A leucine on the target's first helix lay at the heart of this site, with side chains from a strand, a loop and the helix of a 63-residue minibinder gathered around it. The target was a serine aminopeptidase S33 domain-containing protein from Thauera sp. 27, possibly just one domain of it.

Target sequence: MGGALALKLAEAHQDKIEKIILVCPAIYPECAYGPAFGEPFRHAIAVPYGFMDSSSLLFLRRFSGAVLLIVGEYDGLRSSDFGREPGRSAGHVLINERRAYSAIPCEVIRAIEEAVPHGGLEKVILPDCDHGISTWLGSDETRQRWLAEQVVDFLEA

Starting binder: RVIVLLSSGFVFSPSGKIIPLSSDGYVVLIVPDKKGDREIIPYRIKDSESIRESVEKLEELLQ

Predicted starting complex, target first:
Amino acid sequence: MGGALALKLAEAHQDKIEKIILVCPAIYPECAYGPAFGEPFRHAIAVPYGFMDSSSLLFLRRFSGAVLLIVGEYDGLRSSDFGREPGRSAGHVLINERRAYSAIPCEVIRAIEEAVPHGGLEKVILPDCDHGISTWLGSDETRQRWLAEQVVDFLEA
Amino acid sequence: RVIVLLSSGFVFSPSGKIIPLSSDGYVVLIVPDKKGDREIIPYRIKDSESIRESVEKLEELLQ
């Protein structure tokens, strides 16, 4: 939800936004942005490939600033690898006998990578991390420091 | 200029240190202040709101 909100804010205020940092971002169908969070929202986002009508992807194609994309290694997994319908998230899966939550459709991540102009995107993969970035950070101060360094380097570039 | 940060469970301090937050969804604004330093403004996304409503509230913070 934060990624969808951040992209809509940046779209509306392009002249004020120099850089965007997307942490495990989601992009939703345009019809999802009006309903309050709840059943109407859940129905809107359940459509496979529904995010493809998003104005956020069009905005990213024309955004002249820099984008940092931060994604967990086990997020954005291909749904068909886990017997699930393409255009949706892989959801709860097993990786090496451990449970992981892959909440972002791989197609959303690919669409962001394809939309941002060449040279405008930096991608950071969080090793051994699913959609639960706060848990991943909270477990290890070295992870917090390392990620903070990546972000500071991006902001100062 | 405004740098928009999506944070899932963390926010940056003024010194650039990451501060872990609870599991709640946040958007964090990083805004240059009048002295050229960075101001960090976190916004907690509310379940009672739509994304459109949250955008409107965040726009007020950009003034």

That leucine was target L5. Nearby, the binder's first strand paired with the target strand running from K19 to V23. All structures and binding changes described here came from computer predictions, with nothing measured at the bench.

## Loop positions 47 and 48

D47W/S48F was predicted to be neutral. Binder D47 had only grazed target F37, whereas the tryptophan rested against both M1 and F37. Position 48 stayed at the fringe of target A36, whether serine or phenylalanine. The added aromatic surface brought no evident benefit, and the starting design was kept.

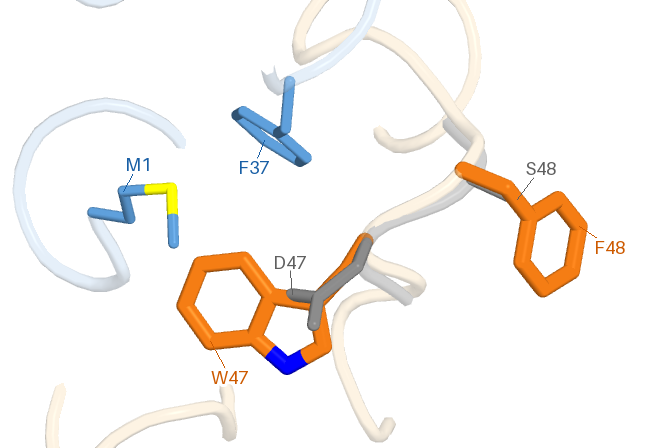
D47W/S48F near target M1 and F37, with old side chains in gray, new ones in orange and target residues in blue. Here and below, any dashes link polar atoms that lie close in one sampled model; only those that persist from model to model count as bonds in the text.

## Strand position 27

V27I left predicted binding about the same. The valine had touched target G2 and L5, and the longer isoleucine touched L5 and A6. This looked like an even trade of nonpolar contacts, and the valine stayed.

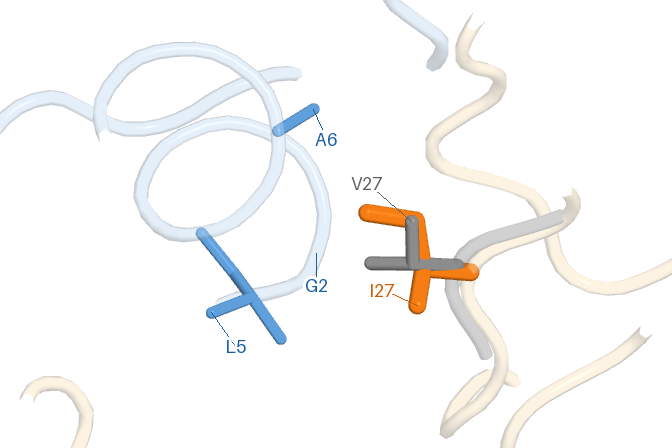
V27I with target G2, L5 and A6.

## The proline at 20

P20S was predicted to diminish binding. Binder P20 had lain against target Q144, but the serine variant could not be placed reliably on the target. Proline offers a nonpolar ring and restrains the backbone, and losing either might have mattered.

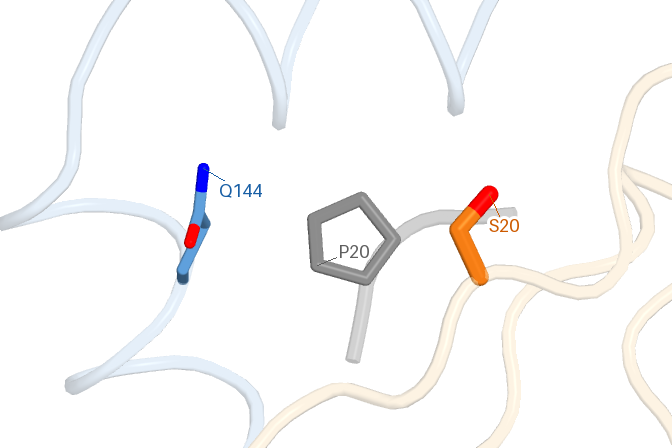
P20S beside target Q144.

## An aromatic ring at 4

With V4F, predicted binding hardly moved. Binder V4 had faced target A6 and I17, with backbone hydrogen bonds to K19 and I21. The phenylalanine instead met target E18, K19 and L155, while binder L5 reached I17. The strand apparently accommodated the ring by rearranging, and the change was not kept.

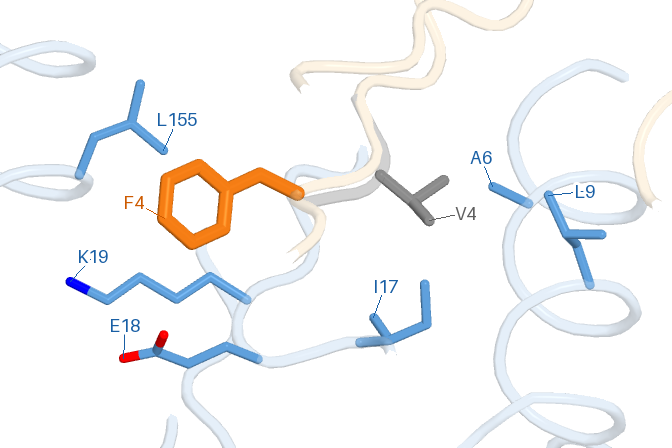
V4F among target A6, L9, I17, E18, K19 and L155.

## Helix position 58

L58K was predicted to be strongly deleterious. Binder L58 had nestled against target L5 and L9, and with lysine no dependable bound arrangement emerged. Placing a charge against these leucines probably cost both hydrophobic packing and the lysine's contact with water.

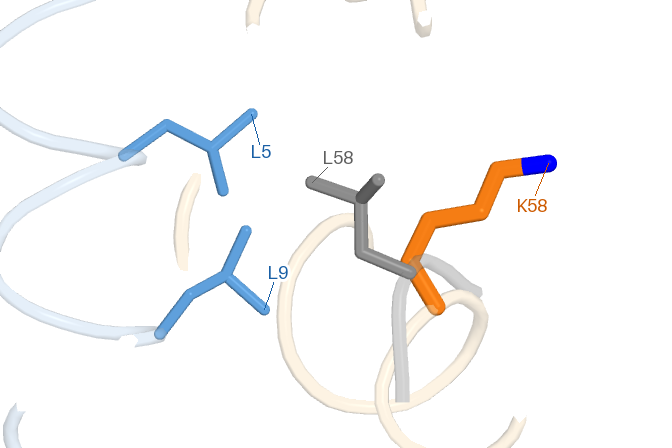
L58K facing target L5 and L9.

## Loop position 46

K46V made no real difference to predicted binding. The lysine had brushed target F37, and the valine made no consistent contact. The position seemed peripheral, and the starting sequence remained the best design so far.

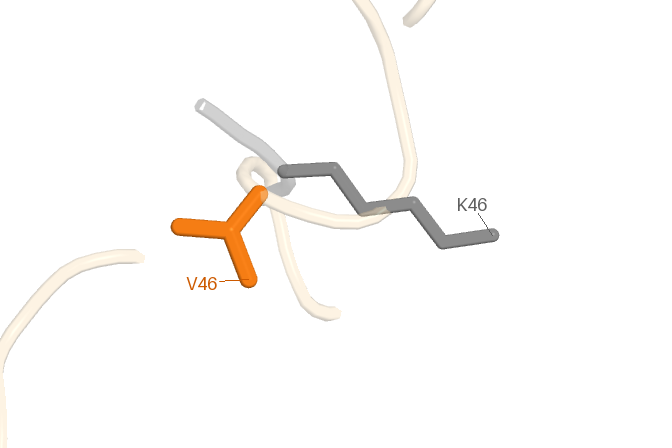
K46V, with no target residue close enough to be drawn.

## Positions 12 and 50

Predicted binding was weaker with F12Q/S50R. Binder F12 had covered target A148 and V151, while the polar glutamine only skimmed V152 and L155. Binder S50 had touched target G34, and the arginine hydrogen-bonded to that residue's backbone and contacted A36. Lost hydrophobic cover was a plausible cause, but the two changes could not be separated.

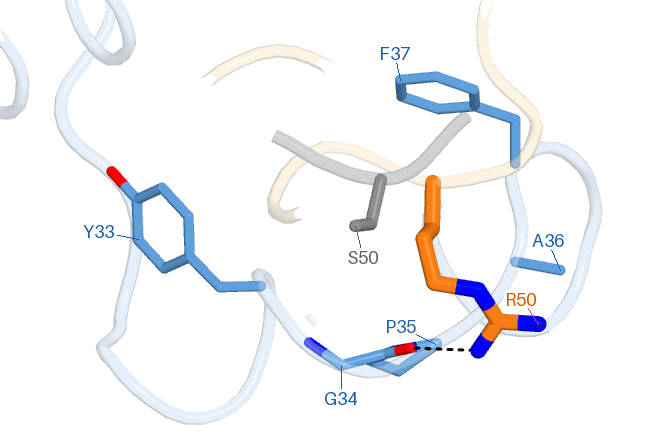
S50R beside target Y33, G34, P35, A36 and F37.

## Strand positions 6 and 7

L6F/S7Q came out neutral in the prediction and was set aside. Binder L6 had touched target G2, G3, L22, V23 and P25 and bonded to the backbone of I21; the phenylalanine retained only G2 and G3. Position 7 remained marginal to target V23. The contacts did not explain why these losses were tolerated.

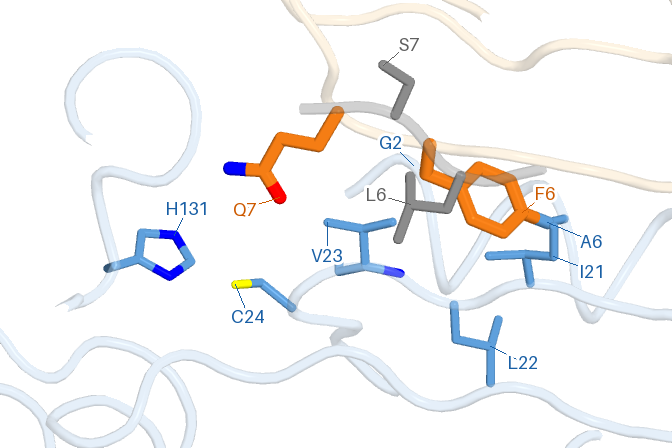
L6F/S7Q with target G2, A6, I21, L22, V23, C24 and H131.

## Position 2

V2K was predicted to boost binding and became the best design so far. Binder V2 had touched target I17 and formed backbone hydrogen bonds with K16 and E18. Now binder I3 made those bonds, binder L5 reached target I17, and the lysine lay against target E18.

The strand appeared to have slid by one residue. Similar shifts had appeared in neutral variants, so sliding alone did not explain the gain. Lysine may have suited the acidic neighbor, although no salt bridge was seen.

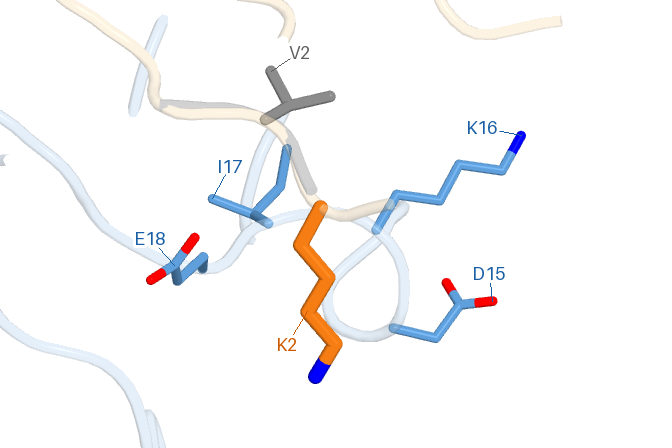
V2K near target D15, K16, I17 and E18, with the old binder laid onto the new pose.

## A hydroxyl at 4

Adding V4T gave a variant predicted to bind more tightly, and it was carried forward. In the shifted strand, valine and threonine both touched target K19, I21 and L155. Binder S7 gained a hydrogen bond to the backbone of target I21 and lost contact with L22. Threonine keeps valine's strand-friendly branching, and its polarity may have suited a spot beside a lysine.

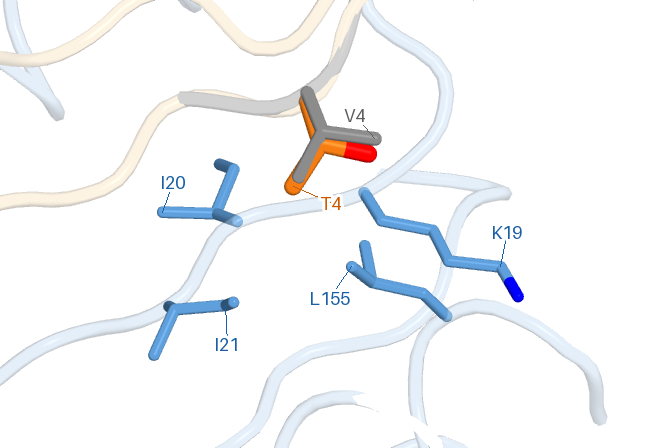
V4T with target K19, I20, I21 and L155.

## Loop positions 9 and 21

G9S/L21K was predicted to be beneficial, and both changes joined the best design so far. Binder G9 had bonded to target S134 through its backbone; serine kept that bond and added one from its side chain. Binder L21 had scarcely reached S134, whereas K21 made a backbone hydrogen bond to it. These polar contacts may have outweighed the hydrogen bonds lost at binder S7, though neither change was tested alone.

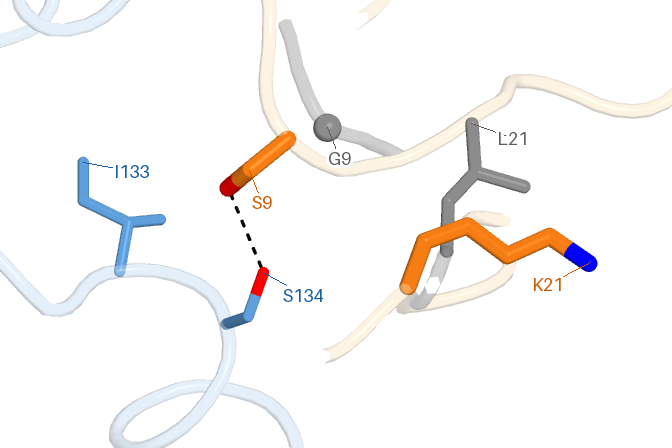
G9S/L21K near target I133 and S134.

## Strand positions 3 and 6

For I3V/L6F, predicted binding was far weaker. The shorter valine kept the backbone bonds to target K16 and E18 but lost isoleucine's contact with I17. Binder L6 had rested on target I21, and the phenylalanine extended to V23 and V151 as well. Meanwhile binder F12 lost target V152 and L155, suggesting that the new ring crowded its neighbor.

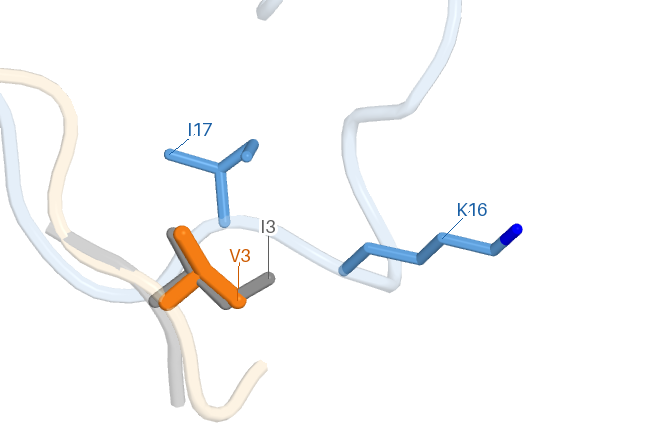
I3V beside target K16 and I17.

## Positions 29 and 62

L29E/L62V was predicted to diminish binding sharply. Binder L29 had lightly touched target L9, and the glutamate found no lasting partner. Binder L62 had leaned on target L9 and H13, while the valine barely reached L9. Both changes withdrew nonpolar surface from the same target leucine, a likely cost that could not be assigned to either alone.

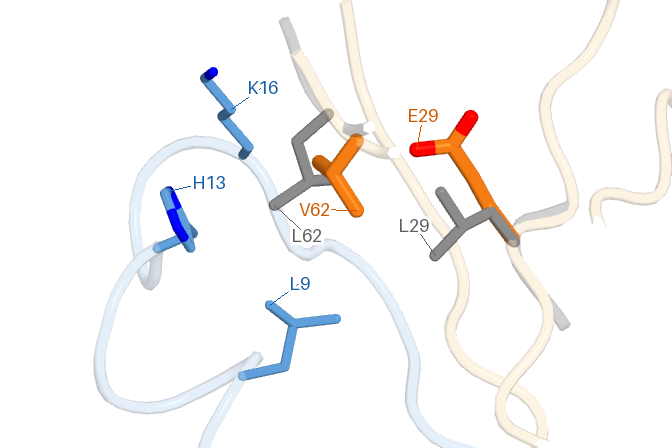
L29E/L62V near target L9, H13 and K16.

## Positions 3 and 55

I3V/V55L was predicted to bind about as well as the best design so far, and was not adopted. Binder position 3 again kept its backbone bonds and lost target I17. Binder V55 by now only grazed target L5, K8 and L9, and leucine made fuller contact with them. One change might have offset the other, or both might have mattered little.

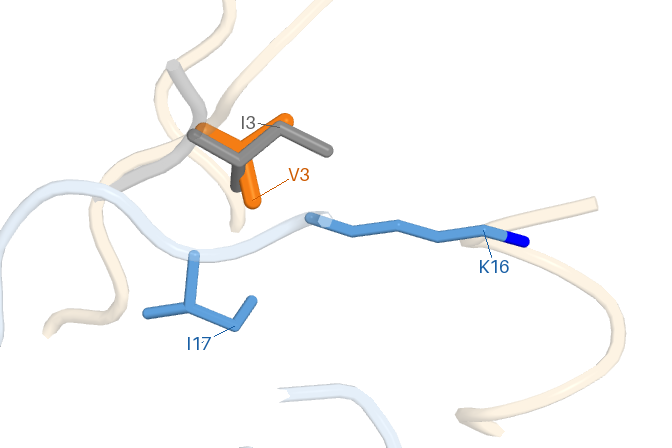
I3V next to target K16 and I17.

## Position 55 alone

V55L by itself was also predicted to be neutral, so the valine stayed. The leucine turned glancing contacts with target K8 and L9 into closer packing, with no evident reward. This suggested that I3V had been harmless too, and pointed to L6F, at least in that combination, as the likelier problem in I3V/L6F. The ring's earlier tolerance had come alongside S7Q and before the shifted strand was adopted.

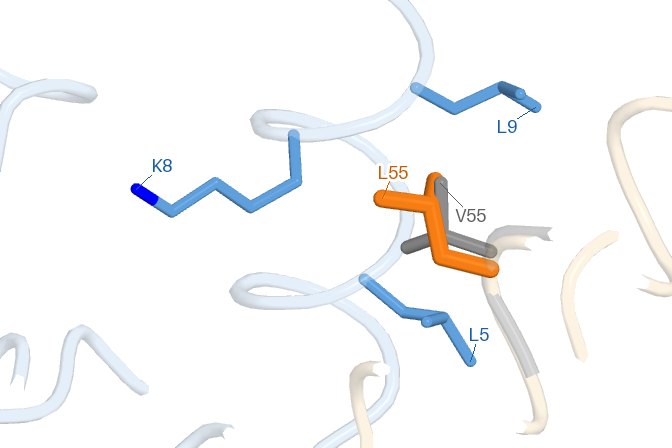
V55L with target L5, K8 and L9.

## Position 50 alone

S50K was predicted to be deleterious. Serine had skirted the target stretch from Y33 to A36, and lysine skirted it from G34 onward, but binder R52 lost its backbone hydrogen bond with target Y33. A long, charged side chain may have disturbed this turn into the binder's helix. S50R could therefore have contributed to the earlier predicted loss with F12Q.

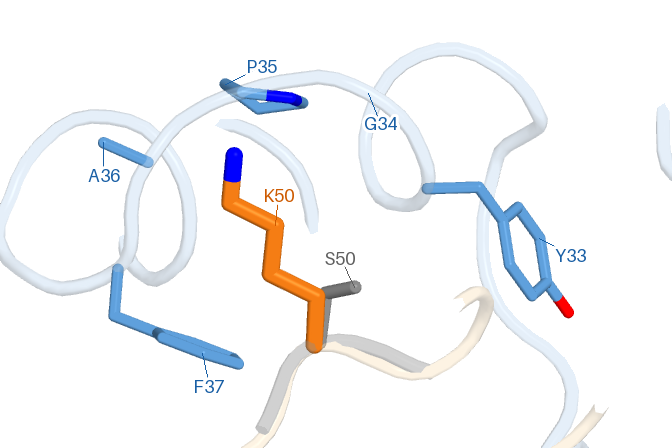
S50K beside target Y33, G34, P35, A36 and F37.

## Helix position 52

R52L had no appreciable effect on predicted binding and was not kept. Arginine and leucine both lay against target Y33 and made the same backbone hydrogen bond to it. The positive charge thus seemed dispensable.

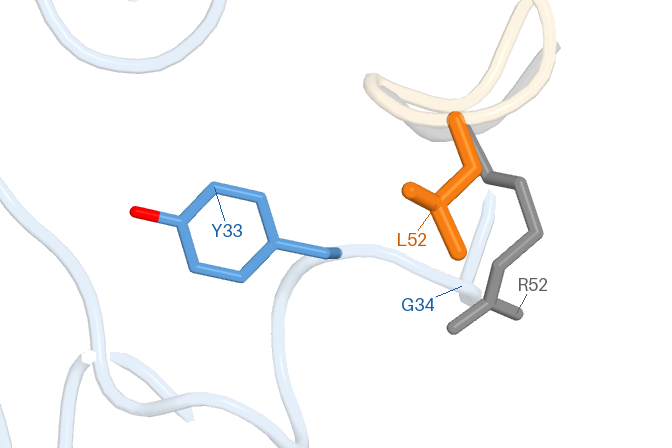
R52L with target Y33 and G34.

## The design and its target

The best design overall carried V2K/V4T/G9S/L21K. It was predicted to bind far more tightly than the starting design, with a confidently modelled interface.

Final binder: RKITLLSSSFVFSPSGKIIPKSSDGYVVLIVPDKKGDREIIPYRIKDSESIRESVEKLEELLQ

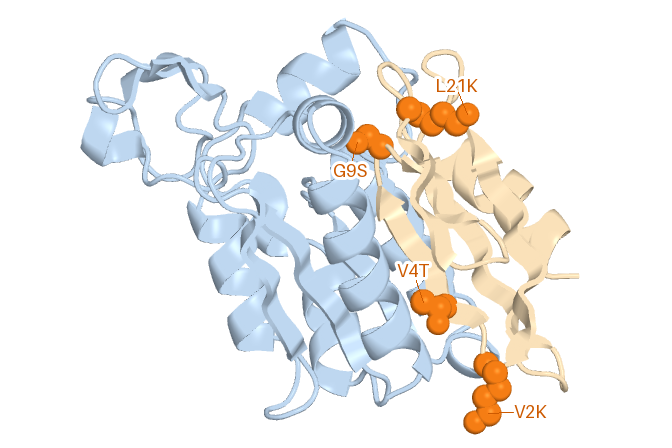
The whole final complex, with the target in pale blue, the binder in pale orange and side chains that differ from the start as orange spheres.

The predictions favored a binder strand paired with the target's exposed backbone, using binder positions 3, 5 and 7 along target K16 to V23. They preferred lysine at 2, beside target E18, and threonine at 4. Serine at 9 and lysine at 21 were favored as a pair, both bonding to target S134.

Hydrophobic packing flanked that strand. Binder I51, L58 and L62 covered the surface around target L5 and L9, while F10, F12 and I18 met the face bearing L147, A148 and V151. The predictions supported keeping leucine at 58, proline at 20 and a small serine at 50. Evidence for retaining L6, F12, L29 and L62 was less direct, since it came from paired changes.

The models argued against charge facing the target's leucines, a long basic side chain at binder position 50 and, probably, an aromatic ring at 6 in the shifted strand. Extra nonpolar bulk at binder positions 27, 47, 48 and 55 brought no predicted gain.